# Editing a nanobody against amicyanin

The target is amicyanin from Roseovarius: MILKRRQFLACSGAALAVPARAHDKSFTVVIRSFSFEVPESELHPTDKVTFVNHDIAAHTASAIDGSWDTGILEKGESITLTIAQGWIGDFYCVFHPNMTGTLLIGSL

The starting nanobody, numbered sequentially rather than by an antibody scheme: QVQLQESGGGLVQAGGSLRLSCAAAGRSLSRYNTGWFRQAPGKEREFVGTMTALGTNTYYADSVKGRFIISRDNAKNTVYLQMNSLKPEDTAVYYCAALVGSIRSDSGADYWGQGTQVTVSS

A model of the two together, with the target as the first chain:
């Protein structure tokens, strides 16, 4: 009687398969020594990525196809972007074209 | 933190040209990617073109490529949209935006201008 309702809730703890975290994870790319320290984790649309510039030199992180761009980050500046559908993972610094990185961007 | 104001809209005959200006106050546009969007009556706002913060890269919608040119005057803190070979289909309210993240979609717009009307007569 009473247990069936609680059992449904507990068995509907099939919510155990309820996605705990399908989105809104946060990641950091550290910019240091003219390089990108990129997380190895897969990122998905709605996740956040913060670019933090530890160099004295200004940098950008600019997708090679123009799907996204941080703008200019001066010494000590940071910016948080929300990953969107259609972003590609390959990016570079426009000031330093050999300074490249790759985000592992998965699908929704 | 940045205010954007478009100007230069108006009525122009098909085949004509018009230059829009996007003047910024508060912060330098050189820190932002700057984009142009437009909205025709009864339609969703659509991407027109964008210039990256350094001005080294530009991207355009296929419908305007080769006809519209984005340029910037850093001394005046102003981005321009030169519109050539205008068609009636170009009739819309044109908006400039400061973009971060997505630079070819309005989802990346942090700041918007108020808009300027462009009307292209047949």
């Amino acid at each position: 009687m009473i247990l069936k309702r609680r059992q449904f809730l507990a068995c509907s703890g099939a919510a155990l398969a309820v996605p705990a975290r399908a989105h809104d994870k946060s990641f950091t790319v550290v910019i240091r020594s003219f390089s990108f320290e990129v997380p190895e984790s897969e990122l998905h649309p709605t996740d956040k990525v913060t670019f933090v510039n530890h160099d004295i030199a200004a940098h950008t992180a600019s997708a090679i196809d123009g799907s996204w761009d941080t703008g200019i980050l001066e010494k000590g500046e940071s910016i948080t972007l929300t990953i969107a559908q259609g972003w590609i993972g390959d990016f570079y610094c426009v000031f330093h074209p050999n300074m490249t990185g790759t985000l592992l961007i998965g699908s929704l | 933190q940045v205010q954007l104001q478009e100007s230069g809209g108006g009525l122009v005959q098909a085949g004509g040209s018009l230059r829009l200006s996007c003047a910024a106050a508060g912060r330098s546009l050189s820190r932002y990617n700057t984009g142009w969007f437009r909205q025709a009556p009864g339609k969703e706002r659509e991407f027109v073109g964008t210039m990256t913060a350094l001005g080294t890269n530009t991207y355009y919608a296929d419908s305007v490529k080769g006809r519209f040119i984005i340029s910037r005057d850093n001394a005046k803190n102003t981005v321009y949209l030169q519109m050539n070979s205008l068609k009636p289909e170009d009739t819309a309210v044109y908006y400039c935006a400061a973009l971060v993240g997505s630079i070819r979609s309005d989802s990346g717009a942090d700041y918007w201008g108020q808009g300027t009307q462009v009307t292209v007569s047949s």

All structures and binding effects described here are computed predictions, not measurements.

## N33H and V100A

In the starting binder, Asn33 of CDR1 rests against target Asp69, and Val100 of CDR3 against target Ile79. Changing them to histidine and alanine is expected to hurt, so the starting design remains the parent.

His33 adds a hydrogen bond to the backbone of target Asp69, but Ala100 has no steady partner, and binder Thr56 leaves target Val94. The lost packing may outweigh the new bond.

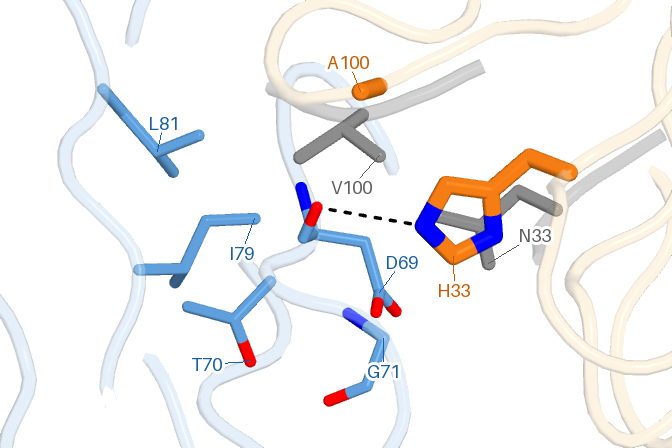
N33H and V100A near target Asp69 and Ile79, with old side chains in gray, new ones in orange and target residues in blue. Dashes in these pictures mark polar contacts in a single prediction; a bond that most other predictions lack is treated as absent in the text.

## N33Q and G101F

Binder Asn33, against target Asp69, becomes glutamine, while Gly101 in CDR3, whose backbone hydrogen-bonds to that of the same aspartate, becomes phenylalanine. The variant scores far below the parent.

No reliable binding mode emerges. A bulky ring where two backbones meet is a plausible cause, though the edits cannot be separated.

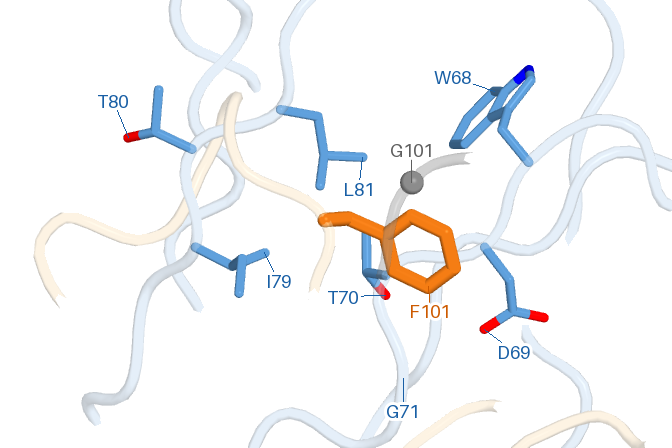
G101F laid onto the parent's pose, near target Asp69, Ile79 and Leu81.

## Y59T

Tyr59 in the binder's CDR2 lies against the target's loop residues Asp65 and Gly66. Threonine here is predicted to be strongly deleterious.

The nanobody can no longer be placed with confidence. A short, branched side chain probably cannot replace the broad surface that the ring lays against this loop.

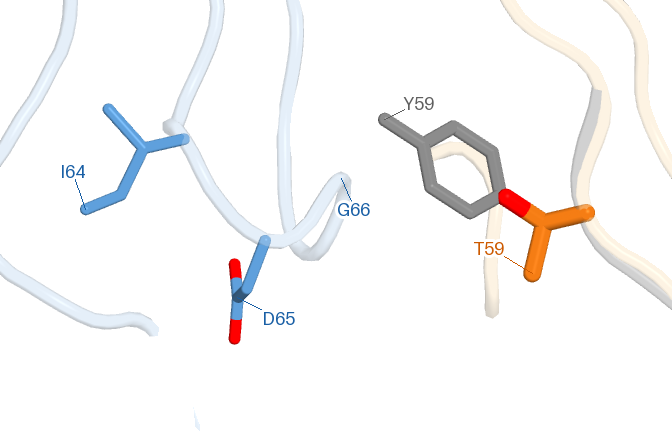
Y59T superimposed on the parent's pose, beside target Asp65 and Gly66.

## R31K and N33P

In CDR1, binder Arg31 forms a salt bridge with target Glu77, and Asn33 contacts target Asp69. With lysine and proline in their places, the modelled interface improves, and this variant becomes the parent.

Lys31 keeps the salt bridge and gains both packing and a backbone-to-backbone hydrogen bond with target Ile72. Pro33 touches target Gly71 as well as Asp69. Proline may steady the loop in a shape that fits this stretch, but neither edit can be credited alone.

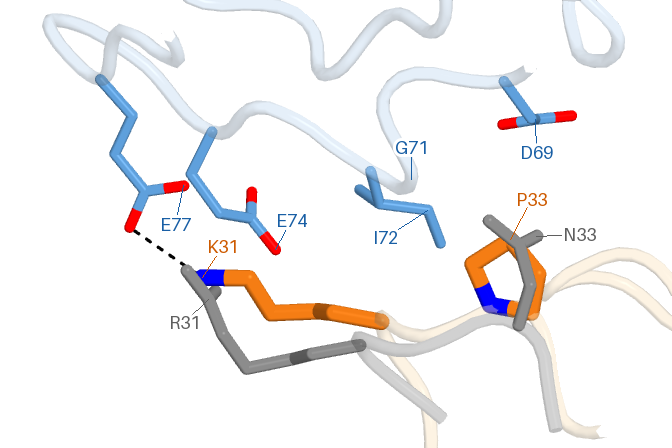
R31K and N33P with target Asp69, Gly71, Ile72 and Glu77.

## L54W and T56S

The binder's CDR2 sets Leu54 against a hydrophobic patch of target Ile72, Val94 and Phe95, while Thr56 grazes Val94. The predicted effect of tryptophan and serine at these positions is strongly negative.

In the new pose, Trp54 and Ser56 only brush target Asp65 and Gly66, respectively. The indole may be hard to accommodate where leucine fits, although the serine could contribute too.

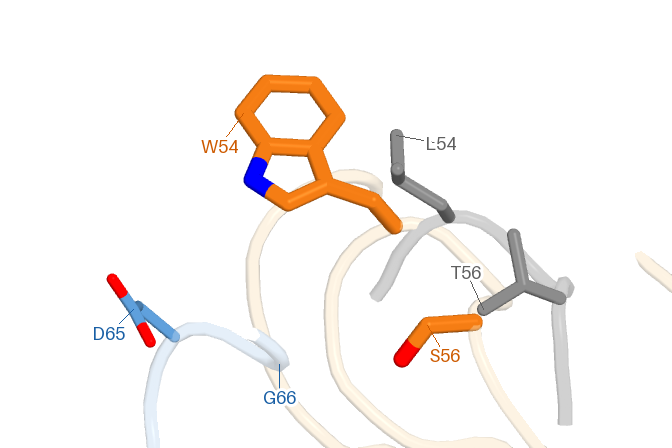
L54W and T56S near target Asp65 and Gly66, with the parent laid onto the new pose.

## G101V and S102N

Binder Gly101 bonds to the backbone of target Asp69, and its neighbour Ser102 hydrogen-bonds to target Trp87. Substituting valine and asparagine is expected to hurt badly.

There is no dependable pose to interpret. Valine might crowd the backbone pairing, or asparagine might present its polar group at the wrong distance.

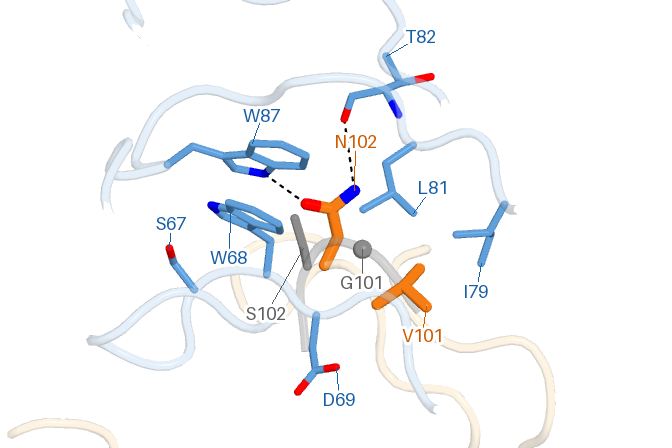
G101V and S102N with target Asp69, Leu81 and Trp87.

## T52R and L54W

Binder Thr52, in marginal contact with target Asp69, becomes arginine, and Leu54, on the hydrophobic patch, again becomes tryptophan. The modelled interface deteriorates sharply.

Arg52 forms a salt bridge with target Asp69 and hydrogen bonds to target Tyr92 and the Ala63 backbone. Trp54 keeps target Val94 and Phe95 but not Ile72, and binder Asn57 loses its bond to Tyr92. Perhaps the new polar contacts do not repay those losses and the cost of stripping water from a charged group.

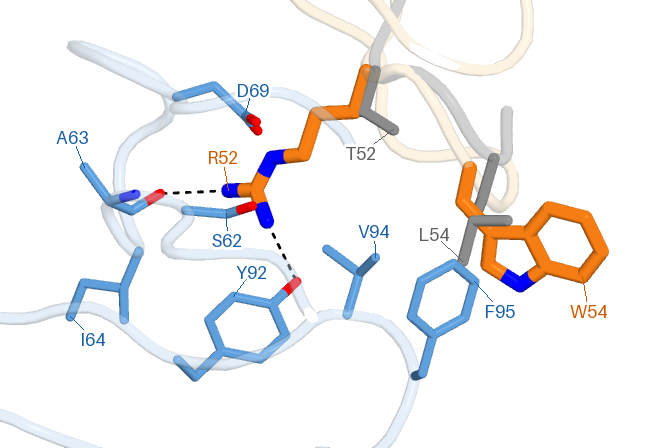
T52R and L54W among target Ala63, Asp69, Tyr92, Val94 and Phe95.

## S30Y

Ser30 in the binder's CDR1 only just reaches target Ile72. Tyrosine is predicted to be beneficial, and the edit is carried forward.

Tyr30 packs against Ile72 and hydrogen-bonds to target Glu74. It appears to suit this mixed surface, offering a ring to the aliphatic side chain and a hydroxyl to the carboxylate.

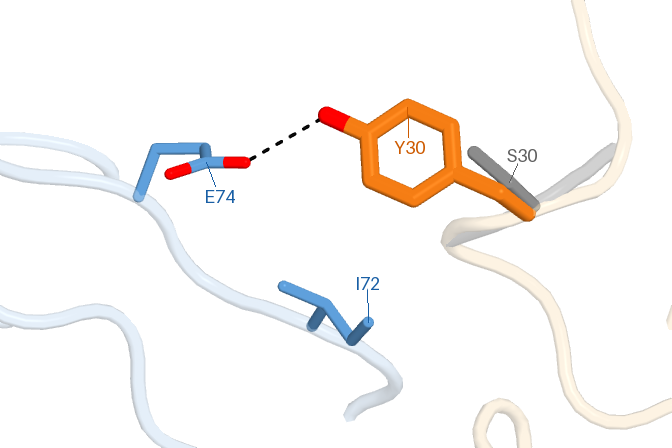
S30Y beside target Ile72 and Glu74.

## T34M and R104K

Binder Thr34 in CDR1 has no lasting target contact. Arg104 in CDR3 lies against target Gly66 and engages Asp65 through a salt bridge and a hydrogen bond to its backbone. With methionine and lysine, the variant scores above the parent and replaces it.

Met34 also lacks a steady partner, and Lys104 keeps the hydrogen bond and packing but drops the salt bridge. The contacts do not explain the gain.

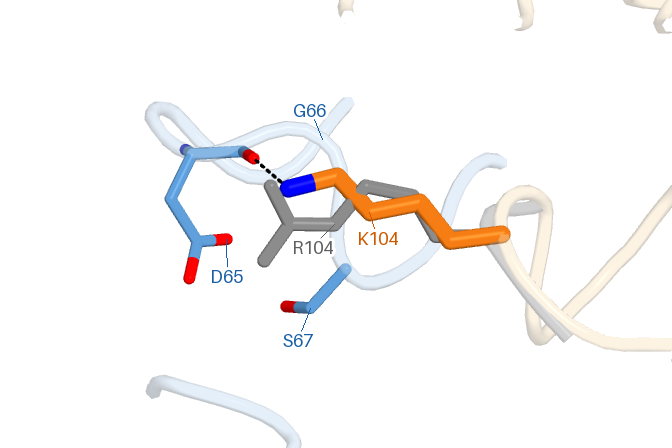
R104K beside target Asp65, Gly66 and Ser67.

## V100T and D110Q

In CDR3, binder Val100 now sits against target Thr70 and Ile79, while Asp110 skims target Leu3 and Arg5. Changing them to threonine and glutamine is predicted to be roughly neutral, and the parent stays.

Thr100 retains Ile79 alone, Gln110 has no steady contact, and binder Thr52 loses the packing it now makes on target Val94. Threonine's valine-like shape and the peripheral position of Asp110 probably account for the tolerance.

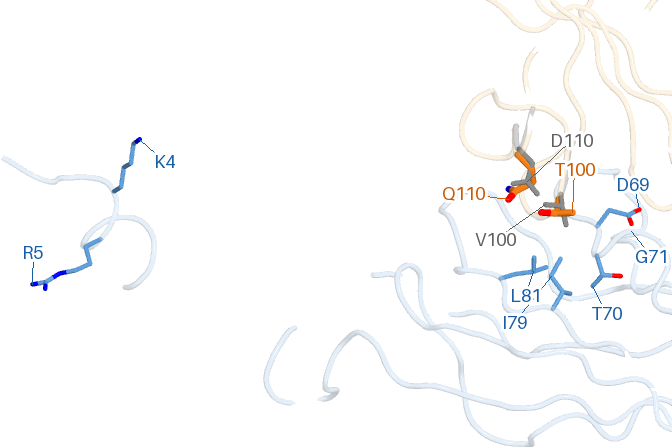
V100T and D110Q with target Arg5, Thr70 and Ile79.

## G101S

This edit adds a small side chain to binder Gly101, the backbone partner of target Asp69. The predicted effect is strongly negative.

The pose shifts, the backbone bond disappears, and Ser101 merely grazes target Ile79. Binder Lys31 and Tyr59 pick up contacts, but CDR3 loses its hold on target Gly66, Thr70 and Trp87. Since even serine is costly, the fit probably depends on glycine's small size or backbone freedom.

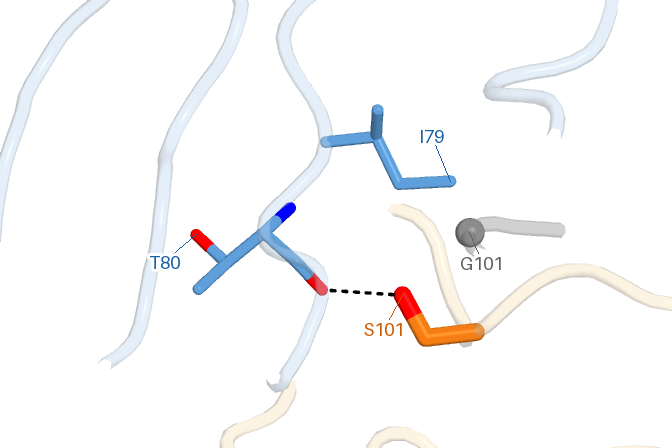
G101S near target Ile79 and Thr80, with the parent laid onto the new pose.

## K31T

Binder Lys31 packs and pairs backbones with target Ile72, and forms a salt bridge with target Glu77. The threonine variant scores far below the parent.

Thr31 preserves both Ile72 interactions and loses only the salt bridge. That points to a long, positively charged side chain as the important feature here.

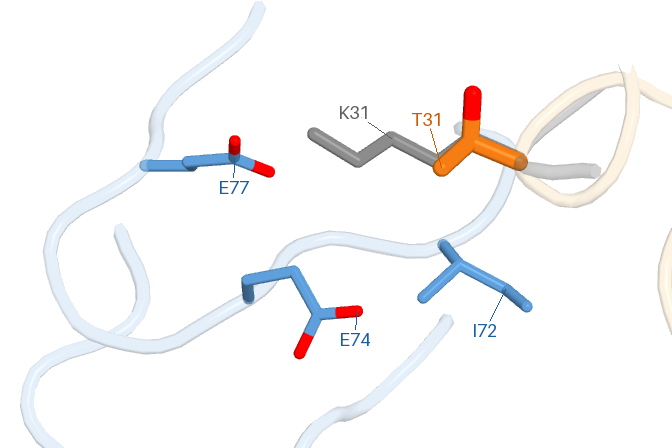
K31T with target Ile72, Glu74 and Glu77.

## A53S and Y59R

In CDR2, binder Ala53 contacts target Ile72, and Tyr59 covers target Asp65 and Gly66. With serine and arginine, the modelled interface deteriorates markedly.

Ser53 keeps its contact, while Arg59 touches Asp65 and hydrogen-bonds to the target backbone there and at Ile64. The pose shifts, with binder Ile103 gaining target Ser67 and Trp68, and binder Lys104 leaving Gly66. Together with Y59T, this suggests that polar groups substitute poorly for the ring, though Ser53 may share the cost.

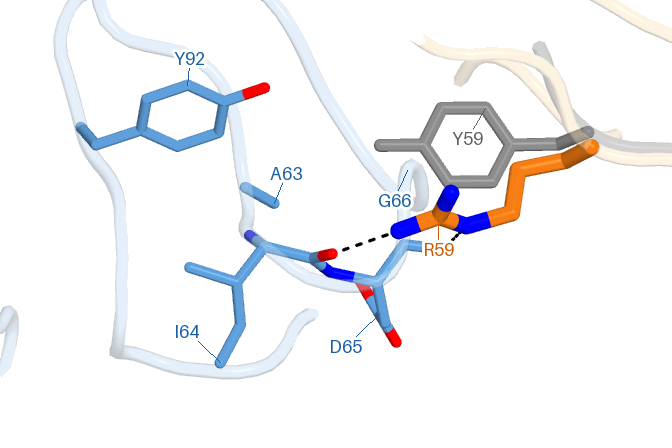
Y59R beside target Ile64, Asp65 and Gly66.

## K104S

Binder Lys104 hydrogen-bonds to the backbone of target Asp65 and rests on Gly66. Shortening it to serine is expected to hurt considerably.

Ser104 makes only glancing contact with target Gly66 and Ser67, and binder Ile103 trades Gly66 for target Ser67 and Trp68. Arginine and lysine both reach the Asp65 backbone, so length, perhaps aided by positive charge, seems to matter.

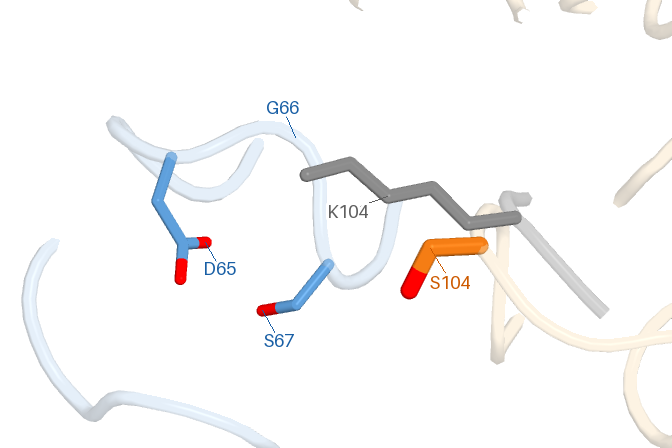
K104S with target Asp65, Gly66 and Ser67.

## L54M and G101F

Binder Leu54, now against target Val94 and Phe95, becomes methionine, and Gly101, paired with target Asp69, becomes phenylalanine. The combination is predicted to be highly deleterious.

Phe101 keeps the backbone bond and packs against target Thr70, Ile79 and Leu81. However, Met54 exchanges leucine's partners for target Ile72, binder Tyr30 loses target Ile72 and Glu74, and binder Val100 loses Thr70. The ring may gain its local packing at the expense of the wider fit, but methionine could also be responsible.

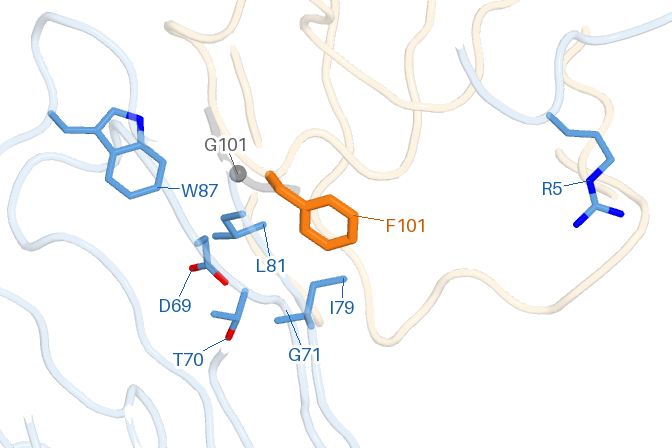
G101F among target Asp69, Thr70, Ile79 and Leu81.

## Y30S and K31R

These edits restore two starting residues, replacing binder Tyr30, which contacts target Ile72 and Glu74, and binder Lys31, which contacts target Ile72 and Glu77. The variant scores well below the parent.

Arg31 keeps lysine's contacts, adding another hydrogen bond to the Ile72 backbone and a salt bridge to Glu74. Ser30, though, hardly reaches Ile72, and binder Leu54 loses target Val94. Given the earlier gain from S30Y alone, removing the tyrosine is the likelier cause.

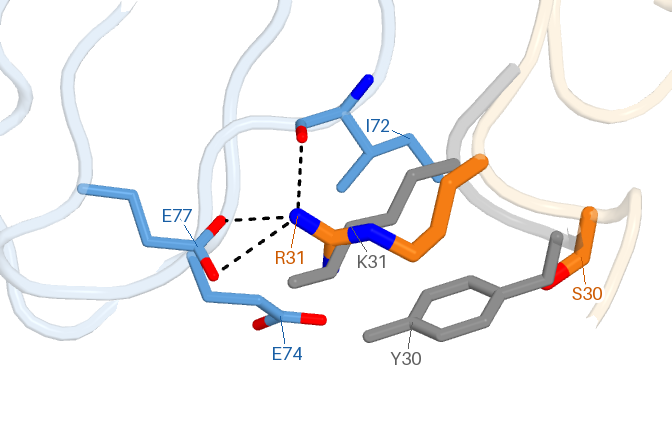
Y30S and K31R with target Ile72, Glu74 and Glu77.

## Y30F and P33V

Binder Tyr30, whose ring meets target Ile72 and which bonds to Glu74, becomes phenylalanine. Binder Pro33, against target Asp69 and Gly71, becomes valine. The predicted effect is strongly negative.

Phe30 keeps the packing without the hydrogen bond, and Val33 touches only Asp69. New contacts from binder Lys31 to target Glu74 and from binder Ile103 to target Ser67 evidently do not compensate. The hydroxyl, the proline ring or both probably matter.

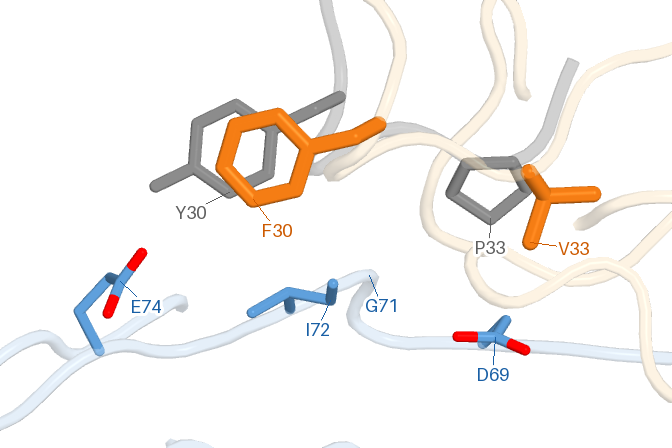
Y30F and P33V with target Asp69, Gly71, Ile72 and Glu74.

## The design with S30Y, R31K, N33P, T34M and R104K

The best design overall carries these five edits, scores far above the start and has a confidently predicted interface.

Its sequence is: QVQLQESGGGLVQAGGSLRLSCAAAGRSLYKYPMGWFRQAPGKEREFVGTMTALGTNTYYADSVKGRFIISRDNAKNTVYLQMNSLKPEDTAVYYCAALVGSIKSDSGADYWGQGTQVTVSS

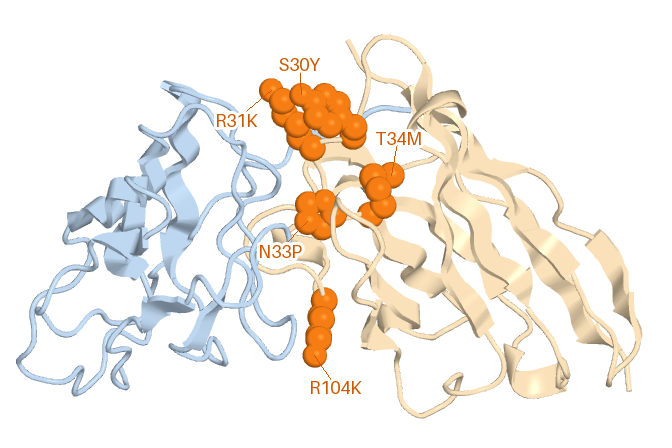
The final complex, with the target in pale blue, the binder in pale orange and side chains that differ from the start as orange spheres.

The predictions favor a binder that follows the target's loop from Asp65 to Glu74 closely. In CDR1, that means tyrosine at 30 for target Ile72 and Glu74, and a long cation at 31 for target Glu77. Proline at 33 fits against target Asp69 and Gly71, although its contribution is never isolated.

In CDR2, they favor a medium-sized hydrophobe, leucine, at 54 for target Val94 and Phe95, and an aromatic ring at 59 over target Asp65 and Gly66. In CDR3, they favor glycine at 101 for backbone pairing with target Asp69, and a long basic residue at 104 to reach the Asp65 backbone. The best design also retains hydrogen bonds from binder Asn57 and Ser102 to target Tyr92 and Trp87, respectively, and a valine-sized side chain at 100 against target Ile79.

The changes to avoid, on these predictions, are adding a side chain at binder position 101, shortening 31, 59 or 104, and probably enlarging 54. Extra contacts at one position are a poor bargain when they displace established ones elsewhere.